Researcher: The target is bacterial glycine cleavage system protein H: MITAHCSLTTVIYYACDIPEDLTYDIERDVWIRFDGEIATLGMTDVAQTRCGKIAAISFRDVGKKIAQGKALATVESAKWVGPFPAPFSCEIVETNEKGFAENILLANKDPYGVGWLVRVRPTNLEAESSHLVTGEAAAERYKERIKELKINCLRCID

The starting design is a 70-residue minibinder: MLARAKRIIRRAFRRAGITDPEIFAEGMEFADEFAGPDDEDEESQEWVLRALRAVLRLLRRKLRRKLAAQ

Here is the predicted structure of the unmutated complex.
């Protein structure tokens, strides 16, 4: 294994990046980074690739409580319109609306970094976390998903 | 909210000319993905309707391309 100059915190599979230091709702294609009582949520590399170039995002208001599975935002591309779904029930504490207003392609360029969508406070996490996966298990589950979808990930450069 | 929202959405789809039964059913299932039990207030209903208008725009584009290809 060649690891002398690489972090072991991410996996690359068919050009798809799967960081191992994140938590995932794999079926909803949402990545989660916990920091105390706040969780940052975004589209995975798989999700942004499948969506295509984002043309518009409409966020729910800060302070709104969202039930598990319901939309935190609407994401629109040329070929798709759909929800960015809550992986668990939560309250929105911050959105990246200003970032996307300056560059609508943030999630297509850097889905795990500046392309985050919302920060939330989970409201029922103990009851609503059994579907979440992290670490090497998440990477293995996403490799299977990538093979099933027959997908190669693409990032926007600009 | 769900029954009332579905009535409003159904009317909006019919006004938009979305009469194909399968496309109409797909649009109604989409509505369920956007609204939850905490979305009874007017601001939430307006947000859901904006999301569904975006869906309607997409479905209209797909229909126009289908008709143009005939």
């Amino acid at each position: 294994m060649i690891t002398a100059h690489c972090s072991l915190t991410t996996v690359i599979y068919y050009a798809c990046d799967i960081p191992e230091d994140l938590t995932y709702d794999i079926e909803r294609d949402v990545w989660i980074r916990f920091d105390g009582e706040i969780a940052t949520l975004g589209m995975t590399d798989v999700a942004q690739t499948r969506c295509g170039k984002i043309a518009a995002i409409s966020f729910r208001d800060v302070g709104k409580k969202i039930a598990q599975g319901k939309a935190l935002a609407t994401v629109e591309s040329a070929k798709w319109v759909g929800p960015f779904p809550a992986p668990f029930s939560c309250e929105i504490v911050e959105t990246n609306e200003k970032g996307f207003a300056e560059n609508i392609l943030l999630a297509n360029k850097d889905p795990y970094g500046v392309g985050w969508l919302v920060r939330v406070r989970p409201t029922n996490l103990e009851a609503e976390s059994s579907h979440l996966v992290t670490g090497e298990a998440a990477a293995e589950r996403y490799k299977e998903r990538i093979k099933e979808l027959k997908i190669n990930c693409l990032r926007c450069i600009d | 909210m769900l029954a009332r929202a579905k009535r409003i959405i159904r009317r909006a789809f019919r006004r938009a000319g979305i009469t194909d039964p399968e496309i109409f059913a797909e649009g109604m299932e989409f509505a369920d993905e956007f609204a939850g039990p905490d979305d009874e207030d007017e601001e939430s209903q307006e947000w859901v309707l904006r999301a569904l208008r975006a869906v309607l725009r997409l479905l209209r584009r797909k229909l126009r391309r289908k008709l143009a290809a005939q």

Where do they meet?

Modeller: The site is built from target strands carrying S58, F59, K64, T74 and W80 to P83, with loops contributing R60, D61, K70, A71 and K79. The binder presents helix 2, helix 3 and the acidic loop between them. Every structure and binding outcome here is computed, not measured. Each design is compared with the baseline, the best design so far, and all replacements are in the binder.

Researcher: Take E to I at position 33, G to Q at 36 and W to L at 47. Does this design retain less affinity than the start?

Modeller: Yes, it is predicted to retain far less. W47, on helix 3, lies against target F59, R60, A71, A73 and T74, and hydrogen bonds to S58 and the F59 backbone. Leucine has neither the broad ring nor its NH donor. That is a plausible cause, but the design has no reliable bound structure, and the three replacements cannot be separated.

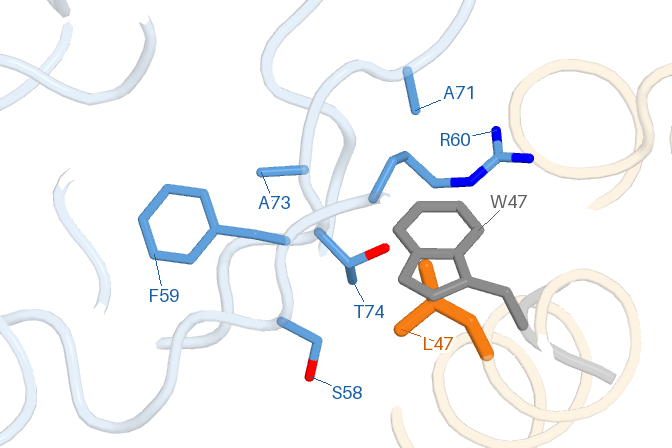
W to L at position 47 beside target S58, F59, R60 and T74, with the old side chain gray, the new one orange and target residues blue. Only one of the repeated predictions is pictured each time, with dashes for its possible hydrogen bonds; the text counts only contacts that most of the models share.

Researcher: Verdict on F to V at position 34?

Modeller: Strongly beneficial in the prediction, and V34 enters the baseline. On helix 2, F34 rests on target T74, G82 and P83, whereas valine only grazes R60, A71 and T74. Thinner contacts do not explain the gain. Perhaps the smaller nonpolar side chain lets the helix seat better.

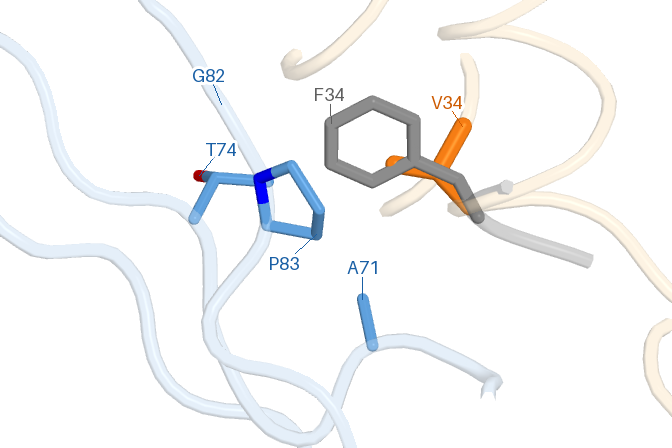
F to V at position 34, with target A71, T74, G82 and P83.

Researcher: Does A to D at position 35, with W to N at 47, reduce affinity?

Modeller: Yes, predicted affinity falls sharply, and no dependable pose emerges. In the baseline, loop residue A35 has a backbone hydrogen bond to target K70. Asparagine at 47 is probably too small to cover the surface tryptophan occupies, though the new aspartate may contribute.

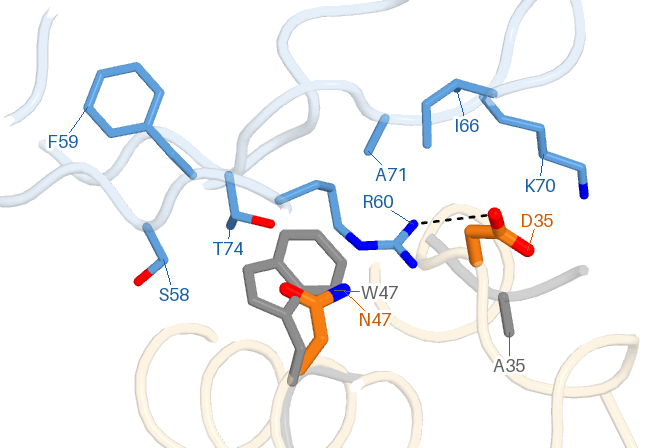
W to N at position 47 and A to D at 35, with target S58, F59, R60, K70 and T74.

Researcher: In which direction do D to N at position 39 and R to D at 61 push binding?

Modeller: Steeply downward, as modelled. Loop residue D39 forms salt bridges with target R60 and K64, while neutral asparagine keeps only a hydrogen bond to R60. Binder position 61 also loses its light touch on target A78. The lost charge pairing seems the likelier cause.

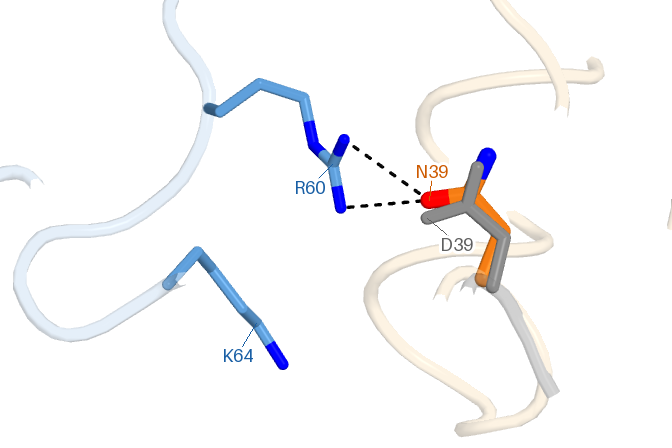
D to N at position 39, with target R60 and K64.

Researcher: With A to Q at position 51 and L to Y at 58, does the design retain less affinity?

Modeller: No, it is predicted to hold more, and both join the baseline. On helix 3, A51 hardly reaches target T74, but the longer glutamine rests against it and hydrogen bonds to S58 and T74. Y58 covers target K79, W80 and V81 as leucine does, now with an aromatic ring. The pair gains despite lost salt bridges to target K64 and E76.

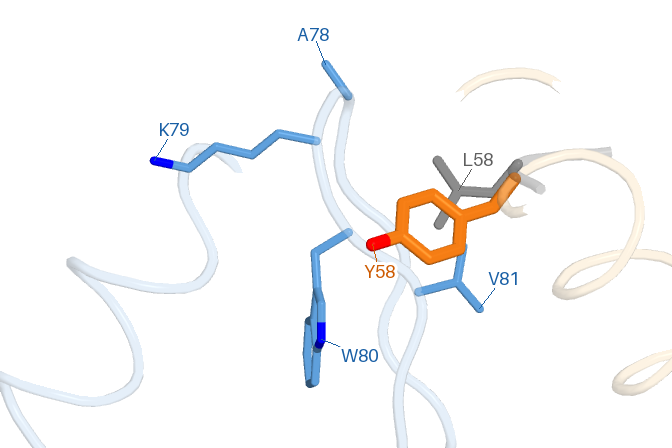
L to Y at position 58, with target A78, K79, W80 and V81.

Researcher: Verdict on F to Y at position 30 and S to F at 44?

Modeller: Highly detrimental by prediction, with no trustworthy pose. F30 sits against target T74, V81 and G82, and S44 hydrogen bonds to target K64. An added hydroxyl may fit poorly at the first site, while phenylalanine brings bulk and removes the hydroxyl at the second.

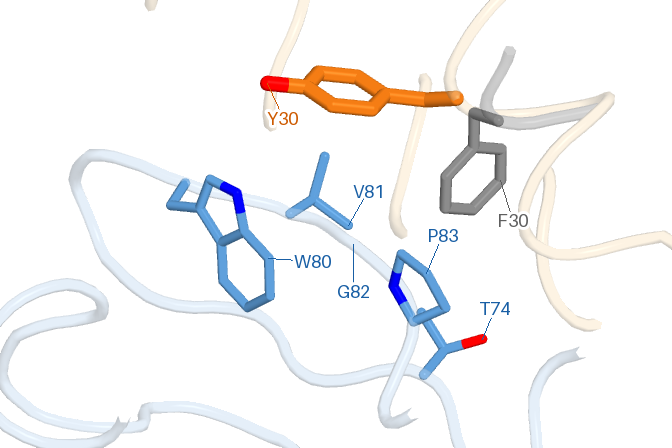
F to Y at position 30, with target T74, V81, G82 and P83.

Researcher: Do G to E at position 36, D to Y at 38 and S to W at 44 reduce affinity?

Modeller: Yes, the expected loss is large, and the binder's placement is uncertain. In the baseline, G36 has no stable contact, while the D38 backbone and S44 both hydrogen bond to target K64. Crowding at 44 would fit this design and the previous one, but neither isolates it.

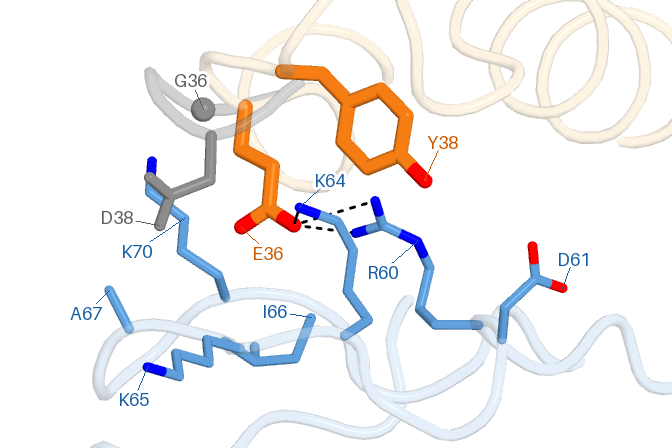
G to E at position 36 and D to Y at 38, with target R60, K64, K65 and K70.

Researcher: Which way do A to G at position 35, D to A at 38 and A to G at 54 push binding?

Modeller: Far downward in the prediction. Positions 35 and 38 lose their backbone hydrogen bonds to target K70 and K64, while 54 still just brushes target E76 and V81. Glycine adds flexibility and forms helices poorly, so the loop and helix 3 may both loosen.

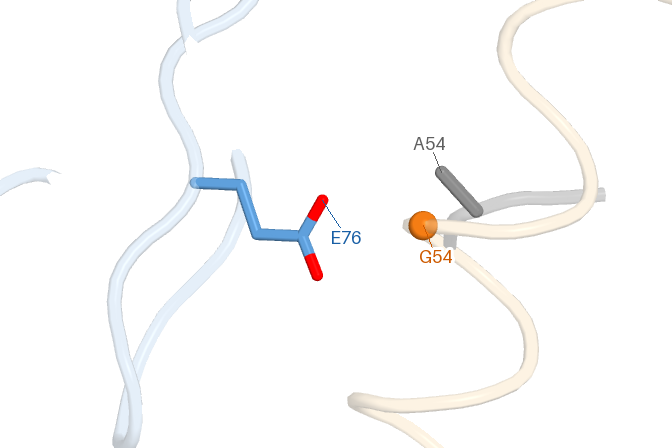
A to G at position 54, with target E76.

Researcher: Does a design with G to D at position 36, and D to E at both 38 and 39, retain less affinity?

Modeller: No, predicted affinity is about the same, so the baseline stands. D36 gains contact with target K70, while E38 loses the backbone bond to target K64. E39 keeps the salt bridge to target R60 but not K64, which pairs with binder D41 instead. The acidic loop seems able to redistribute its partners.

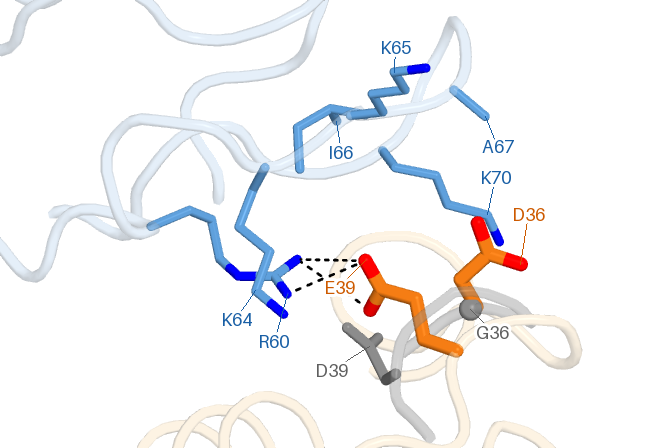
D to E at position 39 and G to D at 36, with target R60, K64 and K70.

Researcher: Verdict on Q to A at position 51 and R to L at binder position 60?

Modeller: Neutral as computed, and neither is kept. Alanine gives up the hydrogen bonds to target S58 and T74, and binder position 60 has no lasting contact either way. This hints that Y58 matters more than Q51 in their joint gain, although new contacts elsewhere may compensate.

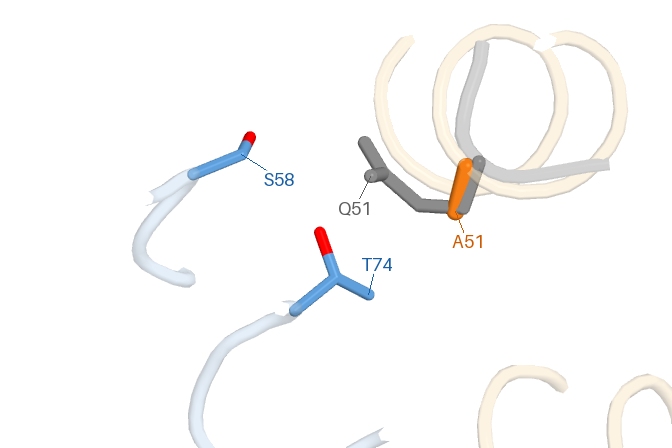
Q to A at position 51, with target S58 and T74.

Researcher: Do E to R at position 33 and V to D at 34 reduce affinity?

Modeller: Yes, greatly, in the model. E33 rests on target P83 and shares a backbone hydrogen bond with target A71. R33 only skims target W80 to P83, D34 now meets P83, and backbone bonds to target K70 disappear. Helix 2 appears to shift, possibly because a charge is poorly accommodated in valine's place.

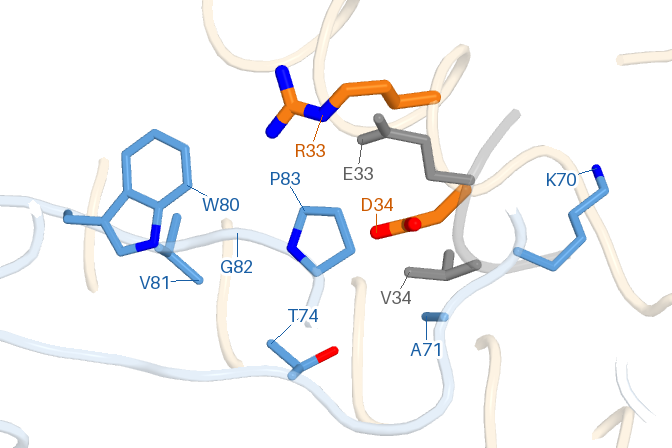
E to R at position 33 and V to D at 34, with target K70, A71 and W80 to P83.

Researcher: In which direction do E to S at position 33, E to R at 43 and V to K at 55 push binding?

Modeller: Upward, by prediction, and all three enter the baseline. S33 preserves the contacts with target A71 and P83. E43 puts a negative charge near target D61, and arginine turns that into a salt bridge. K55 still lies against target V81 and adds a hydrogen bond to its backbone, while Y58 gains one to the target K79 backbone. No single replacement can claim the gain.

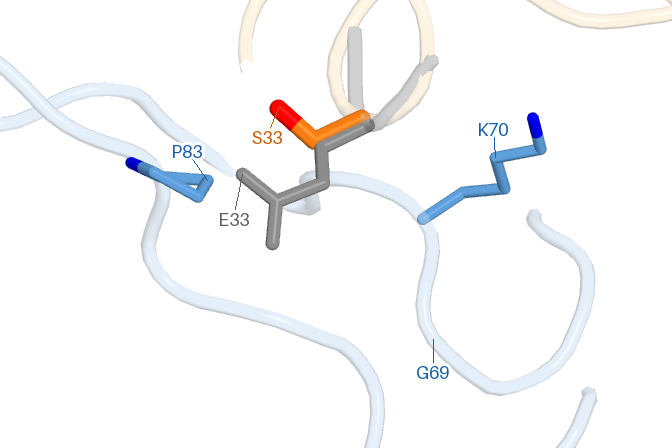
E to S at position 33, with target G69, K70 and P83.

Researcher: With D to Y at both positions 38 and 39, does the design retain less affinity?

Modeller: Yes, it is expected to retain less. Neither tyrosine holds on to the target, so the backbone bond from 38 to target K64 goes, as do the salt bridges from 39 to target R60 and K64. Binder E40 picks up both partners, apparently without making up the loss.

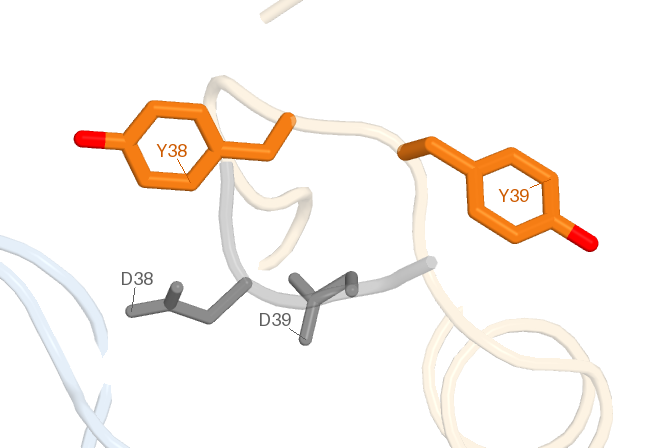
D to Y at positions 38 and 39, with the old binder laid onto the new pose and no target residue close enough to draw.

Researcher: Verdict on D to E at position 38 alone?

Modeller: Neutral in the prediction, so D38 stays. Both residues bond to target K64 through the backbone, which may be why a longer side chain matters little.

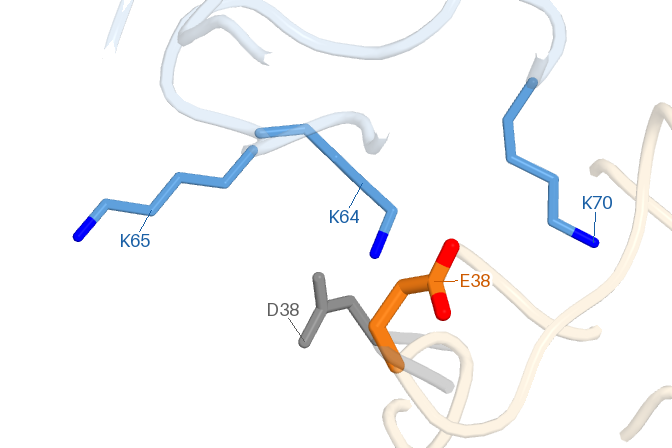
D to E at position 38, with target K64, K65 and K70.

Researcher: Do D to Q at position 32 and W to M at 47 reduce affinity?

Modeller: Yes, the computed drop is large. Q32 keeps the backbone bond to target K70 but loses the salt bridge. Methionine makes only glancing contact with target F59 and R60, without tryptophan's hydrogen bonds. A flexible nonpolar chain seems a poor substitute for the ring, though the lost charge may also count.

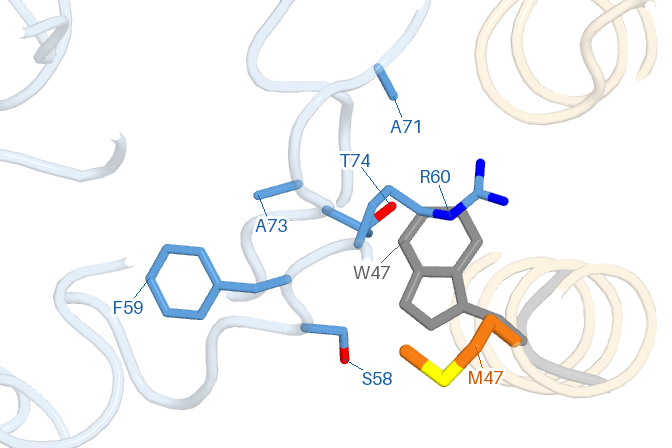
W to M at position 47, with target S58, F59, R60, A73 and T74.

Researcher: Which way do D to N at positions 32 and 39, plus R to V at 61, push binding?

Modeller: Downward, as modelled. N32 trades a salt bridge with target K70 for a hydrogen bond, N39 keeps only a hydrogen bond to target R60, and V61 loses faint contact with target S77 and A78. These basic target residues seem to prefer acids to amides, although both designs with N39 also replace binder R61.

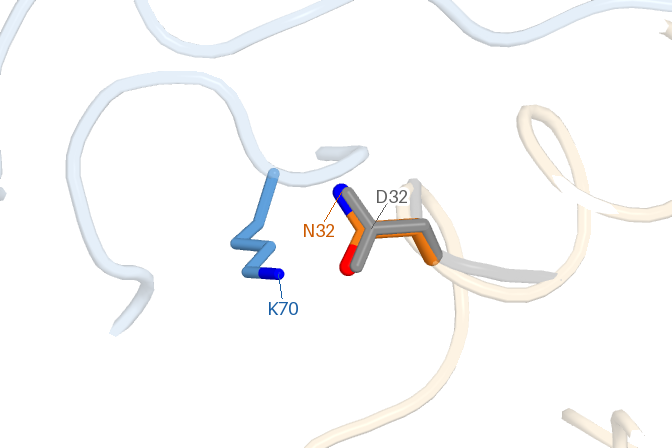
D to N at position 32, with target K70.

Researcher: Does the design with S to E at position 33 and W to N at 47 retain less affinity?

Modeller: Yes, far less is predicted. E33 makes the same contacts as serine, which points toward position 47. Asparagine hydrogen bonds to target R60 and the F59 backbone and still leans on R60, but it loses the packing against S58, F59, A73 and T74. Hydrogen bonds apparently cannot replace that coverage.

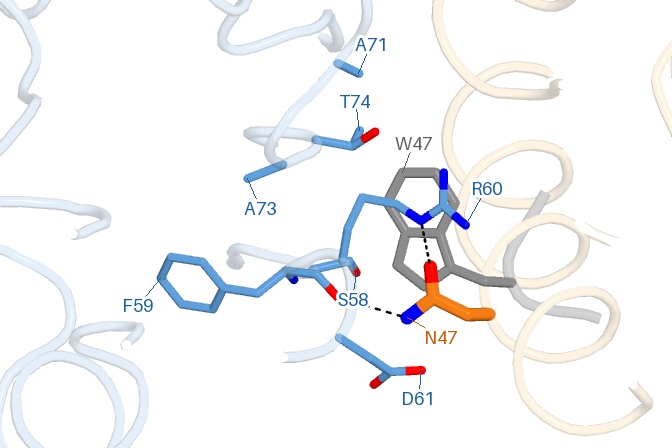
W to N at position 47, with target S58, F59, R60, A73 and T74.

Researcher: Verdict on R to N at position 43 and R to S at 65?

Modeller: Neutral by prediction, leaving the baseline unchanged. N43 loses the salt bridge and scarcely reaches target D61, and S65 loses a marginal contact with target A78. That bridge looks dispensable, so any benefit at 43 may come from removing glutamate's repulsion.

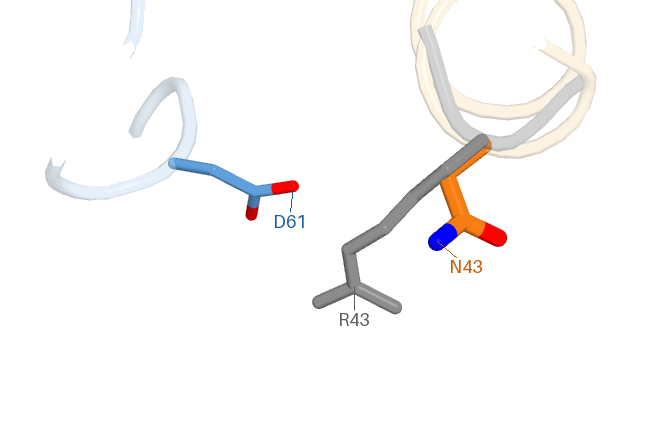
R to N at position 43, with target D61.

Researcher: Which design is best overall?

Modeller: The one carrying S33, V34, R43, Q51, K55 and Y58, which has a confidently modelled interface and is predicted to bind far better than the start: MLARAKRIIRRAFRRAGITDPEIFAEGMEFADSVAGPDDEDERSQEWVLRQLRAKLRYLRRKLRRKLAAQ

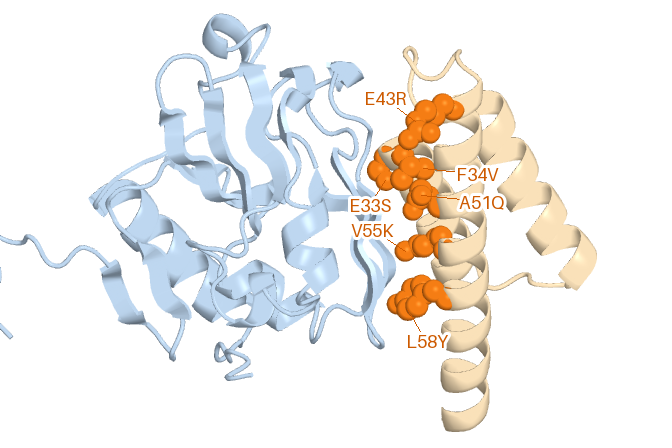
The final complex, with the target pale blue, the binder pale orange and side chains that differ from the start as orange spheres.

Researcher: What does this target want from a binder?

Modeller: The predictions favor tryptophan at 47, spanning target S58 to R60, A73 and T74. Every design without it fares far worse, though each carries other replacements too. They favor compact, nonpolar valine over phenylalanine at 34, the only gain traced to one replacement. Around target V81, the best design places F30, K55 and Y58, combining packing with hydrogen bonds to the target backbone.

They also favor acids at 32 and 39, facing target K70, R60 and K64, and a neutral or positive residue at 43, beside target D61. Position 38 accepts either acid, and Q51 looks optional. Judging from combined replacements, the things to avoid are bulk in place of S44, charge at 34, glycine at 35 or 54, and stripping the loop of its acids.